# Building a Helical Binder for a DUF6978 Family Protein

Our target is a DUF6978 family protein from Bacteroidaceae, and the site on it poses a mixed chemical problem. Its strands present several positively charged side chains. The loops beside them offer greasy patches, an acidic residue and exposed backbone that can hydrogen-bond. A binder has to satisfy all of these at once, and ours is a minibinder of 63 residues.

All structures and effects here are computed, not measured by experiment.

Target sequence: MKEDVILTQEEADRLIAVPKSVTNNKERISVFELDLSKSSDFRLALCSSDSIDRATEFLLRIRVSEKMRTKISLHTQERKFQYCLFRVDFNGGGHTNPDFVNEYVPSKLKPFAGKILGGNHVHYHVQDYPSAAWAIPVDEDAFPVKKFDFNEYHSELKDIVSAVSDFIHLETKIIITGNLIYDGMD

Starting binder sequence: MKTKHEMAYEAEKAVHYYRKGLEFGSKEQIEEILKFLEENKDDDDYQMHYEAFIKAYEEFKKR

Predicted starting complex, target first:
Amino acid sequence: MKEDVILTQEEADRLIAVPKSVTNNKERISVFELDLSKSSDFRLALCSSDSIDRATEFLLRIRVSEKMRTKISLHTQERKFQYCLFRVDFNGGGHTNPDFVNEYVPSKLKPFAGKILGGNHVHYHVQDYPSAAWAIPVDEDAFPVKKFDFNEYHSELKDIVSAVSDFIHLETKIIITGNLIYDGMD
Amino acid sequence: MKTKHEMAYEAEKAVHYYRKGLEFGSKEQIEEILKFLEENKDDDDYQMHYEAFIKAYEEFKKR
């Protein structure tokens, strides 16, 4: 054991489980308005909800682009460098999983070794792989929301954001407002 | 014969070292990492690795 491990599986799992709050000027807030009319790429600073823990910080990035491509990712926030702990992708491009399976790969991911995932999927941290290297289709009971389409995007985006919030233990309530769609002109 | 995953992991190790103020690898290894990242910077799987590496590397080079 001699090479530095960037992020152990135990530490990644611990960081996912930390109760988290969105911050504004270093102050935790209870409600955040995600106004789709103002941006398609939101970067929310998070901290531990534990009032005595001032060192544990995260970045929650919510991207919703044209054609309803949605990527939500949680990153560690250490000195401006971020490692991805979790990501979910809807309506995006394909992803290729590693074909080598180390001892940290969860059993539910093993059937997807070497596979190309063309549908909606979730990425997890697996020790000794690069960030977001391993993914599993949402259909494999990996995420409560299975699809995201144009006709109900507000409701479905709310469900996706809620599911991510539950998974990462986000205590701040995210309220989605405004209209994202920039179809055509106005 | 390194895979894209192995190259991305080396890039993350380099970022880890740069954050500590430490050099990583040889000049040739860094050039290989940069080439890989430039070739894949528009790929959803590797865009984040590109962004993180460039930021850490440029900050490290500033001393």

Binder helix 1 lies along target Ile6, Phe81 and the Pro130 loop. Binder helix 3 and the loop before it face the charged strands, including target Lys71 and Arg87. Each variant below is built on the working design, meaning the best one so far.

## p.His16Lys, p.Met48Ser and p.Ala56Asn

This variant combines p.His16Lys on helix 1 with p.Met48Ser and p.Ala56Asn on helix 3. It is far less likely to bind, by the model, so the working design stays as it is. Before the change, binder His16 touches target Ile6, Met48 sits against target His75 and Cys84, and Ala56 has no steady partner. Afterwards the model finds no reliable placement. Losing greasy Met48 may contribute, but the three mutations cannot be separated.

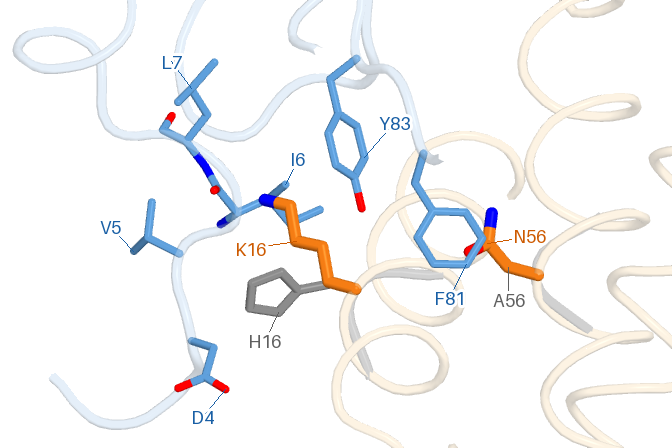
Close-up of p.His16Lys and p.Ala56Asn laid onto the earlier design's pose, with old side chains gray, new ones orange and target residues blue, including Ile6, Phe81 and Tyr83. Each close-up shows one of several predicted models, with close polar atoms joined by dashes; the description keeps to bonds found in a majority of the models.

## p.Asp45His

Here a single mutation, p.Asp45His, changes the loop before helix 3. Predicted affinity is lower, and the working design keeps its aspartate. Asp45 forms a salt bridge with target Arg87 and a hydrogen bond with target His95. His45 still rests against His95 and reaches Ala132, but both polar links disappear. The likely reason is charge: histidine lacks the firm negative charge that suits Arg87.

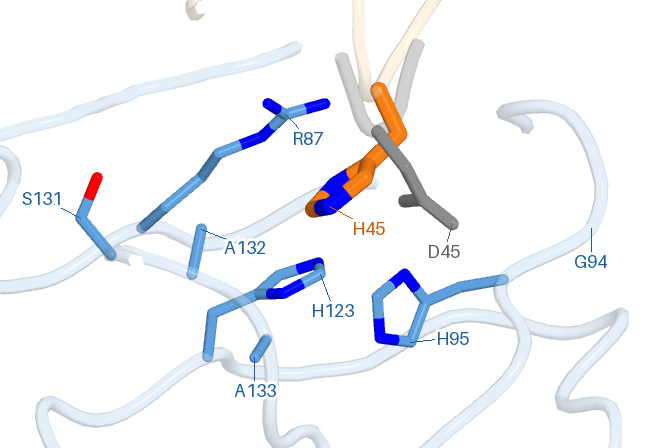
Close-up of p.Asp45His with target residues Arg87, His95 and Ala132.

## p.Tyr9Asp, p.Asp45Gly and p.Glu59Arg

Three mutations arrive together: p.Tyr9Asp on helix 1, p.Asp45Gly in the loop and p.Glu59Arg on helix 3. The predicted effect is strongly negative, and none is carried forward. Tyr9 had covered target Ile6, Tyr129 and Pro130 and hydrogen-bonded to Asp128, Asp45 had held Arg87 and His95, and Glu59 had sat loosely near Lys80. The model no longer settles on a binding arrangement. An acid at position 9, close to target Asp128, could well be unfavorable, though the blame may be shared.

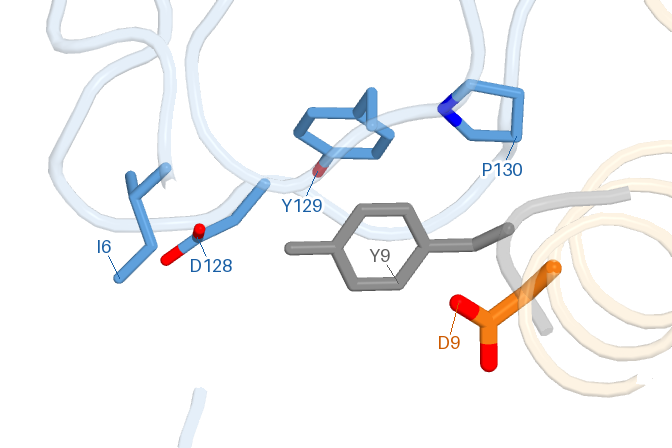
Close-up of p.Tyr9Asp with target residues Ile6, Asp128, Tyr129 and Pro130.

## p.Glu12Arg

The variant p.Glu12Arg changes one residue in the middle of helix 1. Predicted binding is greatly reduced, so Glu12 remains. In the working design, Glu12 hydrogen-bonds to both the side chain and the backbone of target Ser131 and lies against Tyr83 and Pro130. With arginine, no dependable pose emerges. Since this mutation stands alone, the loss belongs to it; a longer, positively charged side chain probably cannot fill glutamate's role here.

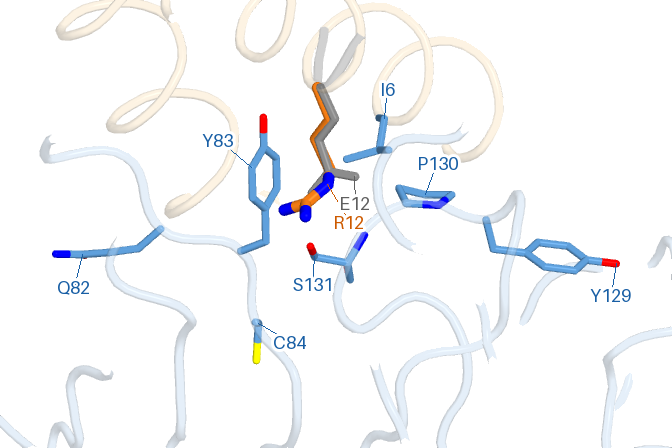
Close-up of p.Glu12Arg laid onto the earlier design's pose, with target residues Tyr83, Pro130 and Ser131.

## p.Gln47Tyr

On helix 3, p.Gln47Tyr replaces an amide with an aromatic ring. Predicted affinity is higher, and Tyr47 joins the working design. Gln47 had made only a marginal approach to target Arg63, whereas Tyr47 lies against target Lys71. Nearby, binder Asp44 now also rests on Lys71, and Met48 reaches Arg87. A plausible reason is that the larger aromatic surface covers the long lysine side chain better.

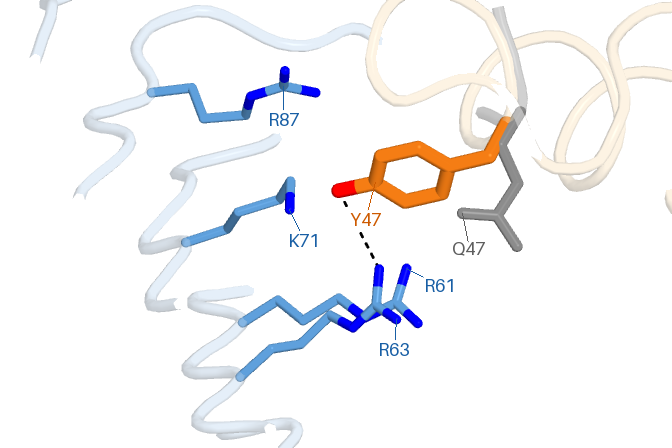
Close-up of p.Gln47Tyr with target residues Arg63, Lys71 and Arg87.

## p.Ala8Val, p.Tyr47Trp and p.Glu51Asp

This variant joins p.Ala8Val on helix 1 to p.Tyr47Trp and p.Glu51Asp on helix 3. By the model it is far less likely to bind, and the working design is unchanged. Ala8 had nestled against target Pro130, Tyr47 against Lys71, and Glu51 had paired with Arg61. The new arrangement is not reliably predicted. Aspartate is shorter than glutamate and may reach Arg61 less well, but any of the three could be responsible.

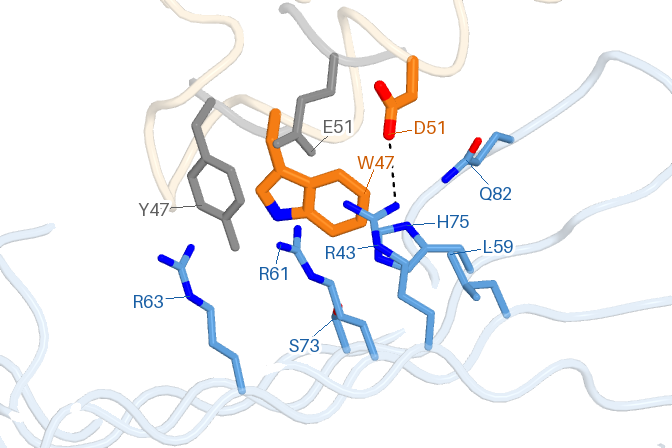
Close-up of p.Tyr47Trp and p.Glu51Asp with target residues Arg61, Arg63 and His75.

## p.Val15Glu, p.Met48Val and p.His49Tyr

Now p.Val15Glu on helix 1 is combined with p.Met48Val and p.His49Tyr on helix 3. The predicted effect is strongly negative; all three original residues stay. Val15 had touched target Phe81, Met48 had spanned His75, Cys84 and Arg87, and His49 had lightly met Pro130 and Ser131. No trustworthy pose replaces them. Setting a charged glutamate against greasy Phe81 is a reasonable suspect, but not an isolated one.

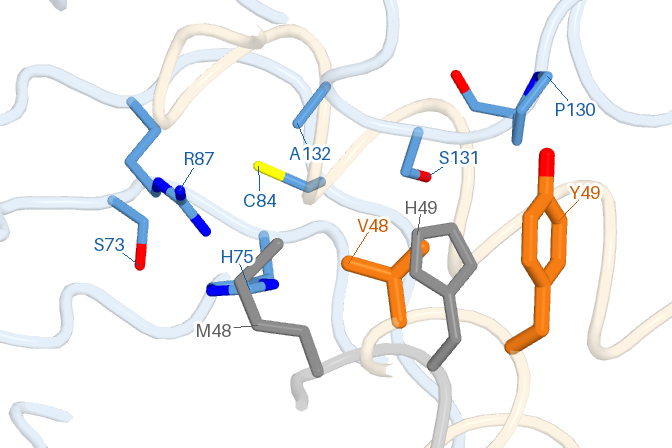
Close-up of p.Met48Val and p.His49Tyr laid onto the earlier design's pose, with target residues His75, Cys84, Arg87 and Pro130.

## p.Glu12Ala and p.Arg63Tyr

The next variant pairs p.Glu12Ala on helix 1 with p.Arg63Tyr at the binder's last residue. Predicted binding is greatly reduced, and neither mutation is kept. Binder Arg63 had no steady target partner, while Glu12 had its hydrogen bonds to target Ser131. The model again fails to place the variant with any certainty. Alanine cannot make those side-chain hydrogen bonds, which probably matters, although p.Arg63Tyr is not excluded.

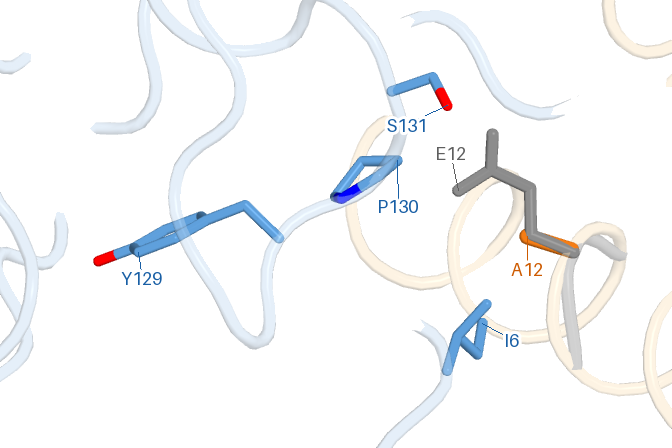
Close-up of p.Glu12Ala laid onto the earlier design's pose, with target residues Ile6, Pro130 and Ser131.

## p.Arg19Ala, p.His49Gln and p.Glu51Asn

Here p.Arg19Ala on helix 1 meets p.His49Gln and p.Glu51Asn on helix 3. Predicted affinity is essentially unchanged, so the working design stays put. Arg19 gives up a salt bridge with target Glu78 but position 19 still touches Phe81. Gln49 gains a hydrogen bond to the backbone of Ser131, while Asn51 loses Glu51's salt bridge with Arg61. Gains and losses may roughly cancel.

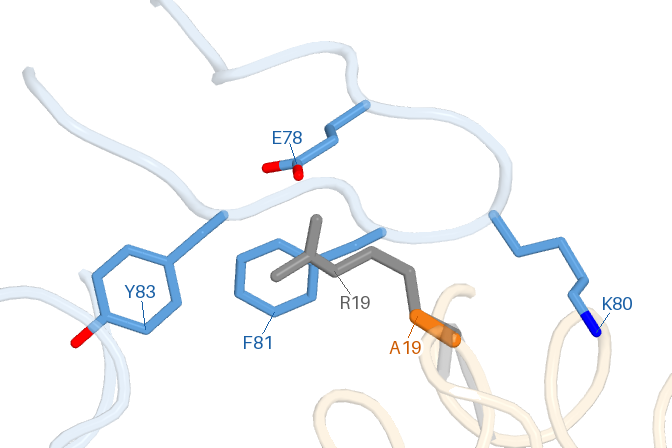
Close-up of p.Arg19Ala with target residues Glu78, Lys80 and Phe81.

## p.Glu12Gln and p.Lys55Glu

This variant carries p.Glu12Gln on helix 1 and p.Lys55Glu on helix 3. It is more likely to bind, by the model, and both mutations enter the working design. Gln12 keeps both hydrogen bonds to Ser131. Lys55 had lain against target Lys80; Glu55 only grazes Gln82, and binder Arg19 moves onto Lys80. Removing one of two neighboring positive charges may help, but the pair's separate shares are unknown.

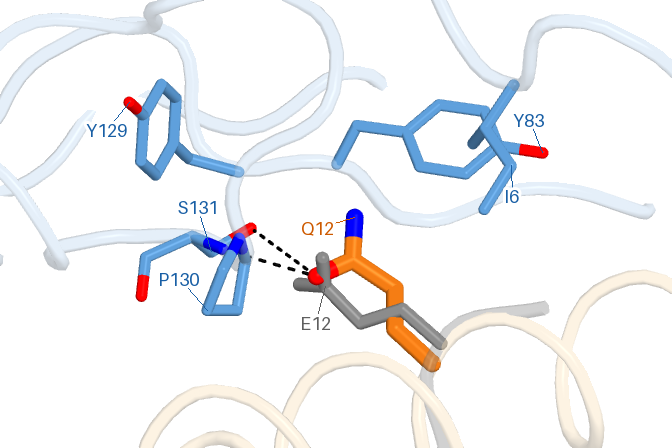
Close-up of p.Glu12Gln with target residues Tyr83, Pro130 and Ser131.

## p.His16Tyr and p.Glu55Gln

Next come p.His16Tyr on helix 1 and p.Glu55Gln on helix 3. Predicted binding is about the same, and the working design retains His16 and Glu55. Tyr16 still covers target Ile6 and Phe81 but drops the hydrogen bond to Tyr83. Gln55 gains one to Gln82. Binder Tyr17 picks up target Asp4 as Lys20 loses its salt bridge there, so the contacts look more exchanged than improved.

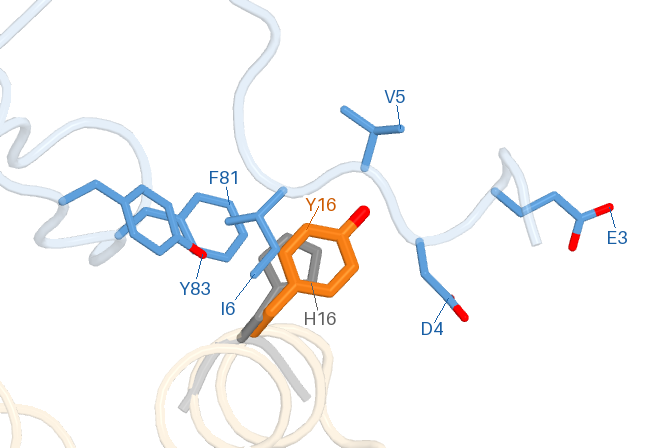
Close-up of p.His16Tyr with target residues Ile6, Phe81 and Tyr83.

## p.Lys13Met, p.Tyr17His and p.Glu23Pro

Two helix 1 mutations, p.Lys13Met and p.Tyr17His, come with p.Glu23Pro in the following loop. The predicted effect is positive, and all three are carried forward. Lys13 had touched Ile6 and paired with target Glu3; Met13 trades that pairing for contact with Asp4 and Ile6. His17 gains a hydrogen bond to Asp4, while position 23 meets nothing before or after. Greasy methionine plausibly suits Ile6, but the gain belongs to the set.

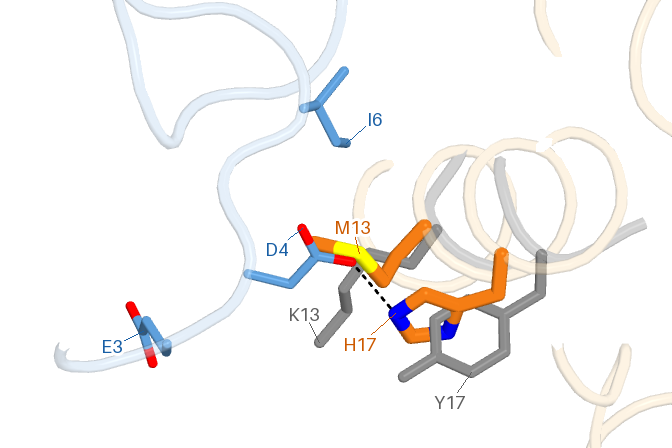
Close-up of p.Lys13Met and p.Tyr17His with target residues Glu3, Asp4 and Ile6.

## p.Tyr9Thr and p.Glu51Lys

The variant combines p.Tyr9Thr on helix 1 with p.Glu51Lys on helix 3. Predicted affinity is much lower, and the working design keeps Tyr9 and Glu51. Tyr9 had spread over target Ile6, Asp128, Tyr129 and Pro130, and Glu51 had paired with Arg61. The model finds no dependable pose for the replacement. Lysine facing Arg61 would bring like charges together, a likely problem, yet the loss of the tyrosine ring may matter too.

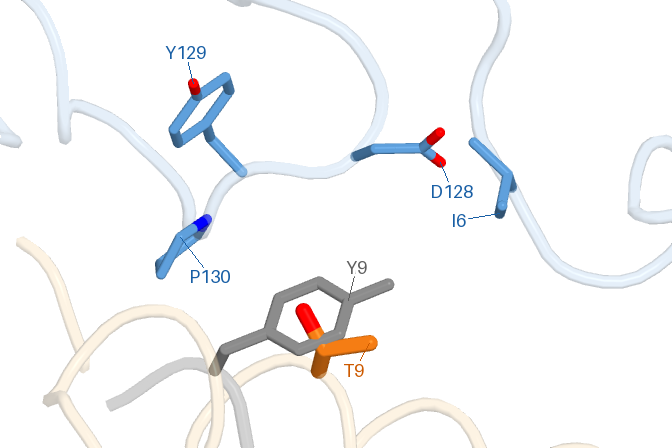
Close-up of p.Tyr9Thr with target residues Ile6, Asp128, Tyr129 and Pro130.

## p.Lys20Leu and p.Glu51Gln

Here p.Lys20Leu near the end of helix 1 accompanies p.Glu51Gln on helix 3. Predicted binding is reduced, and neither mutation is kept. Leu20 still touches target Phe81 but loses Lys20's salt bridge with Asp4; Gln51 loses the one with Arg61. New hydrogen bonds from His16 and His17 to the target's Lys2 and Glu3 backbone do not make up the difference. Two lost charge pairs offer a sensible joint explanation.

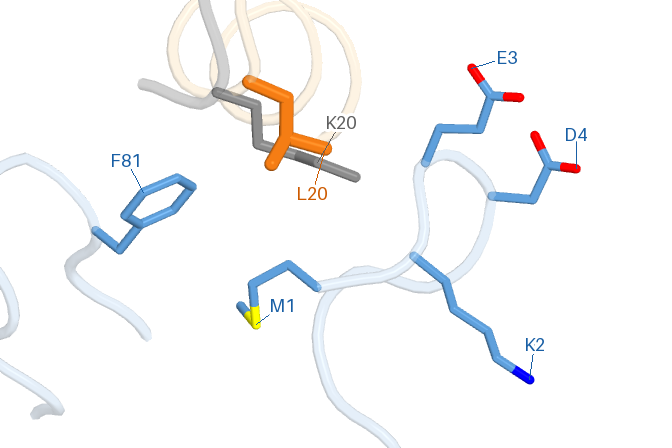
Close-up of p.Lys20Leu with target residues Asp4 and Phe81.

## p.Met13Val and p.Tyr47Ser

This time p.Met13Val on helix 1 is joined by p.Tyr47Ser on helix 3. The variant is less likely to bind, by the model, and the working design holds. Val13 keeps Ile6 but lets go of Asp4. Ser47 finds no steady partner where Tyr47 had covered target Arg63 and Lys71. Both replacements are smaller, which probably leaves less surface in contact, though their effects are not separated.

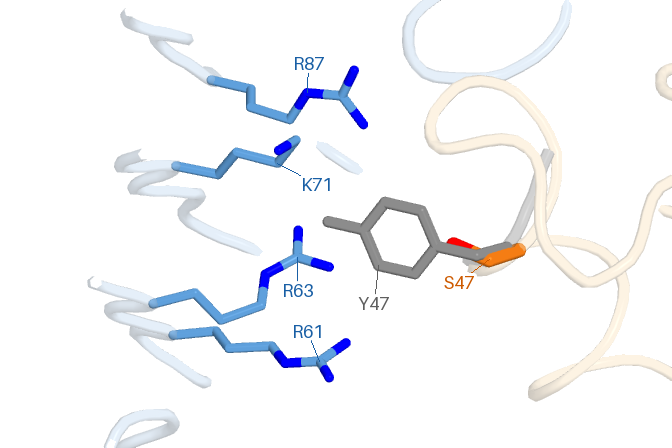
Close-up of p.Tyr47Ser with target residues Arg63 and Lys71.

## p.Ala52Val

One mutation on helix 3, p.Ala52Val, makes up this variant. Predicted affinity barely moves, and Ala52 stays. The alanine has no steady target partner; the valine does touch target Gln82. A small greasy side chain against a polar one may simply add little.

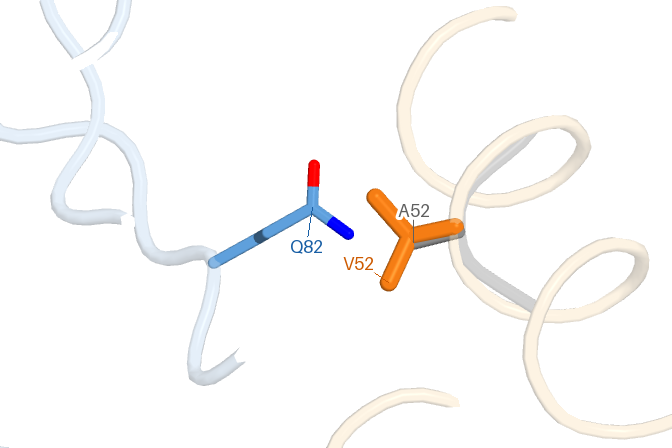
Close-up of p.Ala52Val with target residue Gln82.

## p.Tyr47Gln and p.Met48Gln

Neighboring helix 3 residues change together in p.Tyr47Gln and p.Met48Gln. Predicted binding is greatly reduced, so the working design keeps both originals. Gln47 hydrogen-bonds to target Arg63, and Gln48 to His75 and the backbone of Gln82. Even so, the earlier coverage of Lys71, Cys84 and Arg87 is gone, and binder Tyr9 loses Ile6. New hydrogen bonds probably do not repay the lost aromatic and greasy surface.

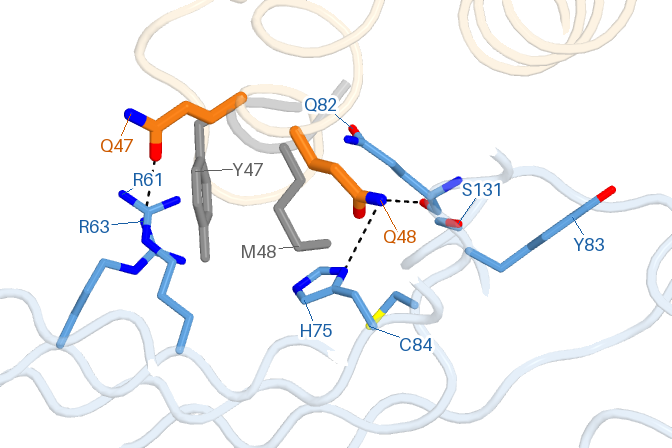
Close-up of p.Tyr47Gln and p.Met48Gln with target residues Arg63, His75, Gln82 and Cys84.

## The resulting design

The overall best design carries p.Glu12Gln, p.Lys13Met, p.Tyr17His, p.Glu23Pro, p.Gln47Tyr and p.Lys55Glu. Its predicted affinity is far higher than the starting design's. Whether it really binds is unknown.

Final binder sequence: MKTKHEMAYEAQMAVHHYRKGLPFGSKEQIEEILKFLEENKDDDDYYMHYEAFIEAYEEFKKR

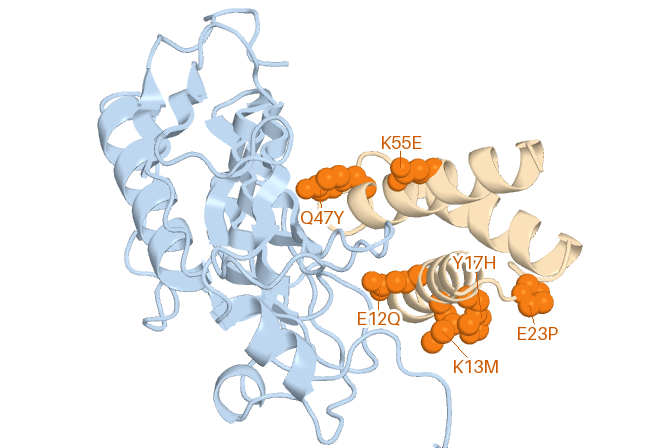
The whole final complex, with the target pale blue, the binder pale orange and the side chains that differ from the start shown as orange spheres.

## What this target wants from a binder

The predictions favor a helix 1 that meets the loops with mixed chemistry. Position 12 needs a side chain that can hydrogen-bond to target Ser131: glutamate and glutamine serve, arginine alone fails badly, and alanine fails in company. Tyr9 covers Ile6 and Pro130, and both variants that replace it do much worse, always alongside other changes. Methionine at 13 appears to suit Ile6, and Lys20 offers a charge partner for Asp4, but both lessons come from combined mutations.

Across the charged strands, the predictions favor tyrosine at 47, an improvement seen in isolation over glutamine, and aspartate at 45, where histidine alone is worse. Methionine at 48 looks valuable because serine, valine and glutamine all appear in much weaker variants, though never alone. Glu51 pairs with Arg61, yet one variant without that pairing holds level, so its weight remains uncertain.

What to avoid follows from the same chemistry: extra positive charge beside the target's lysines and arginines, and small or purely polar replacements where Tyr47 and Met48 provide cover. New contacts alone are no guarantee, as p.Ala52Val shows.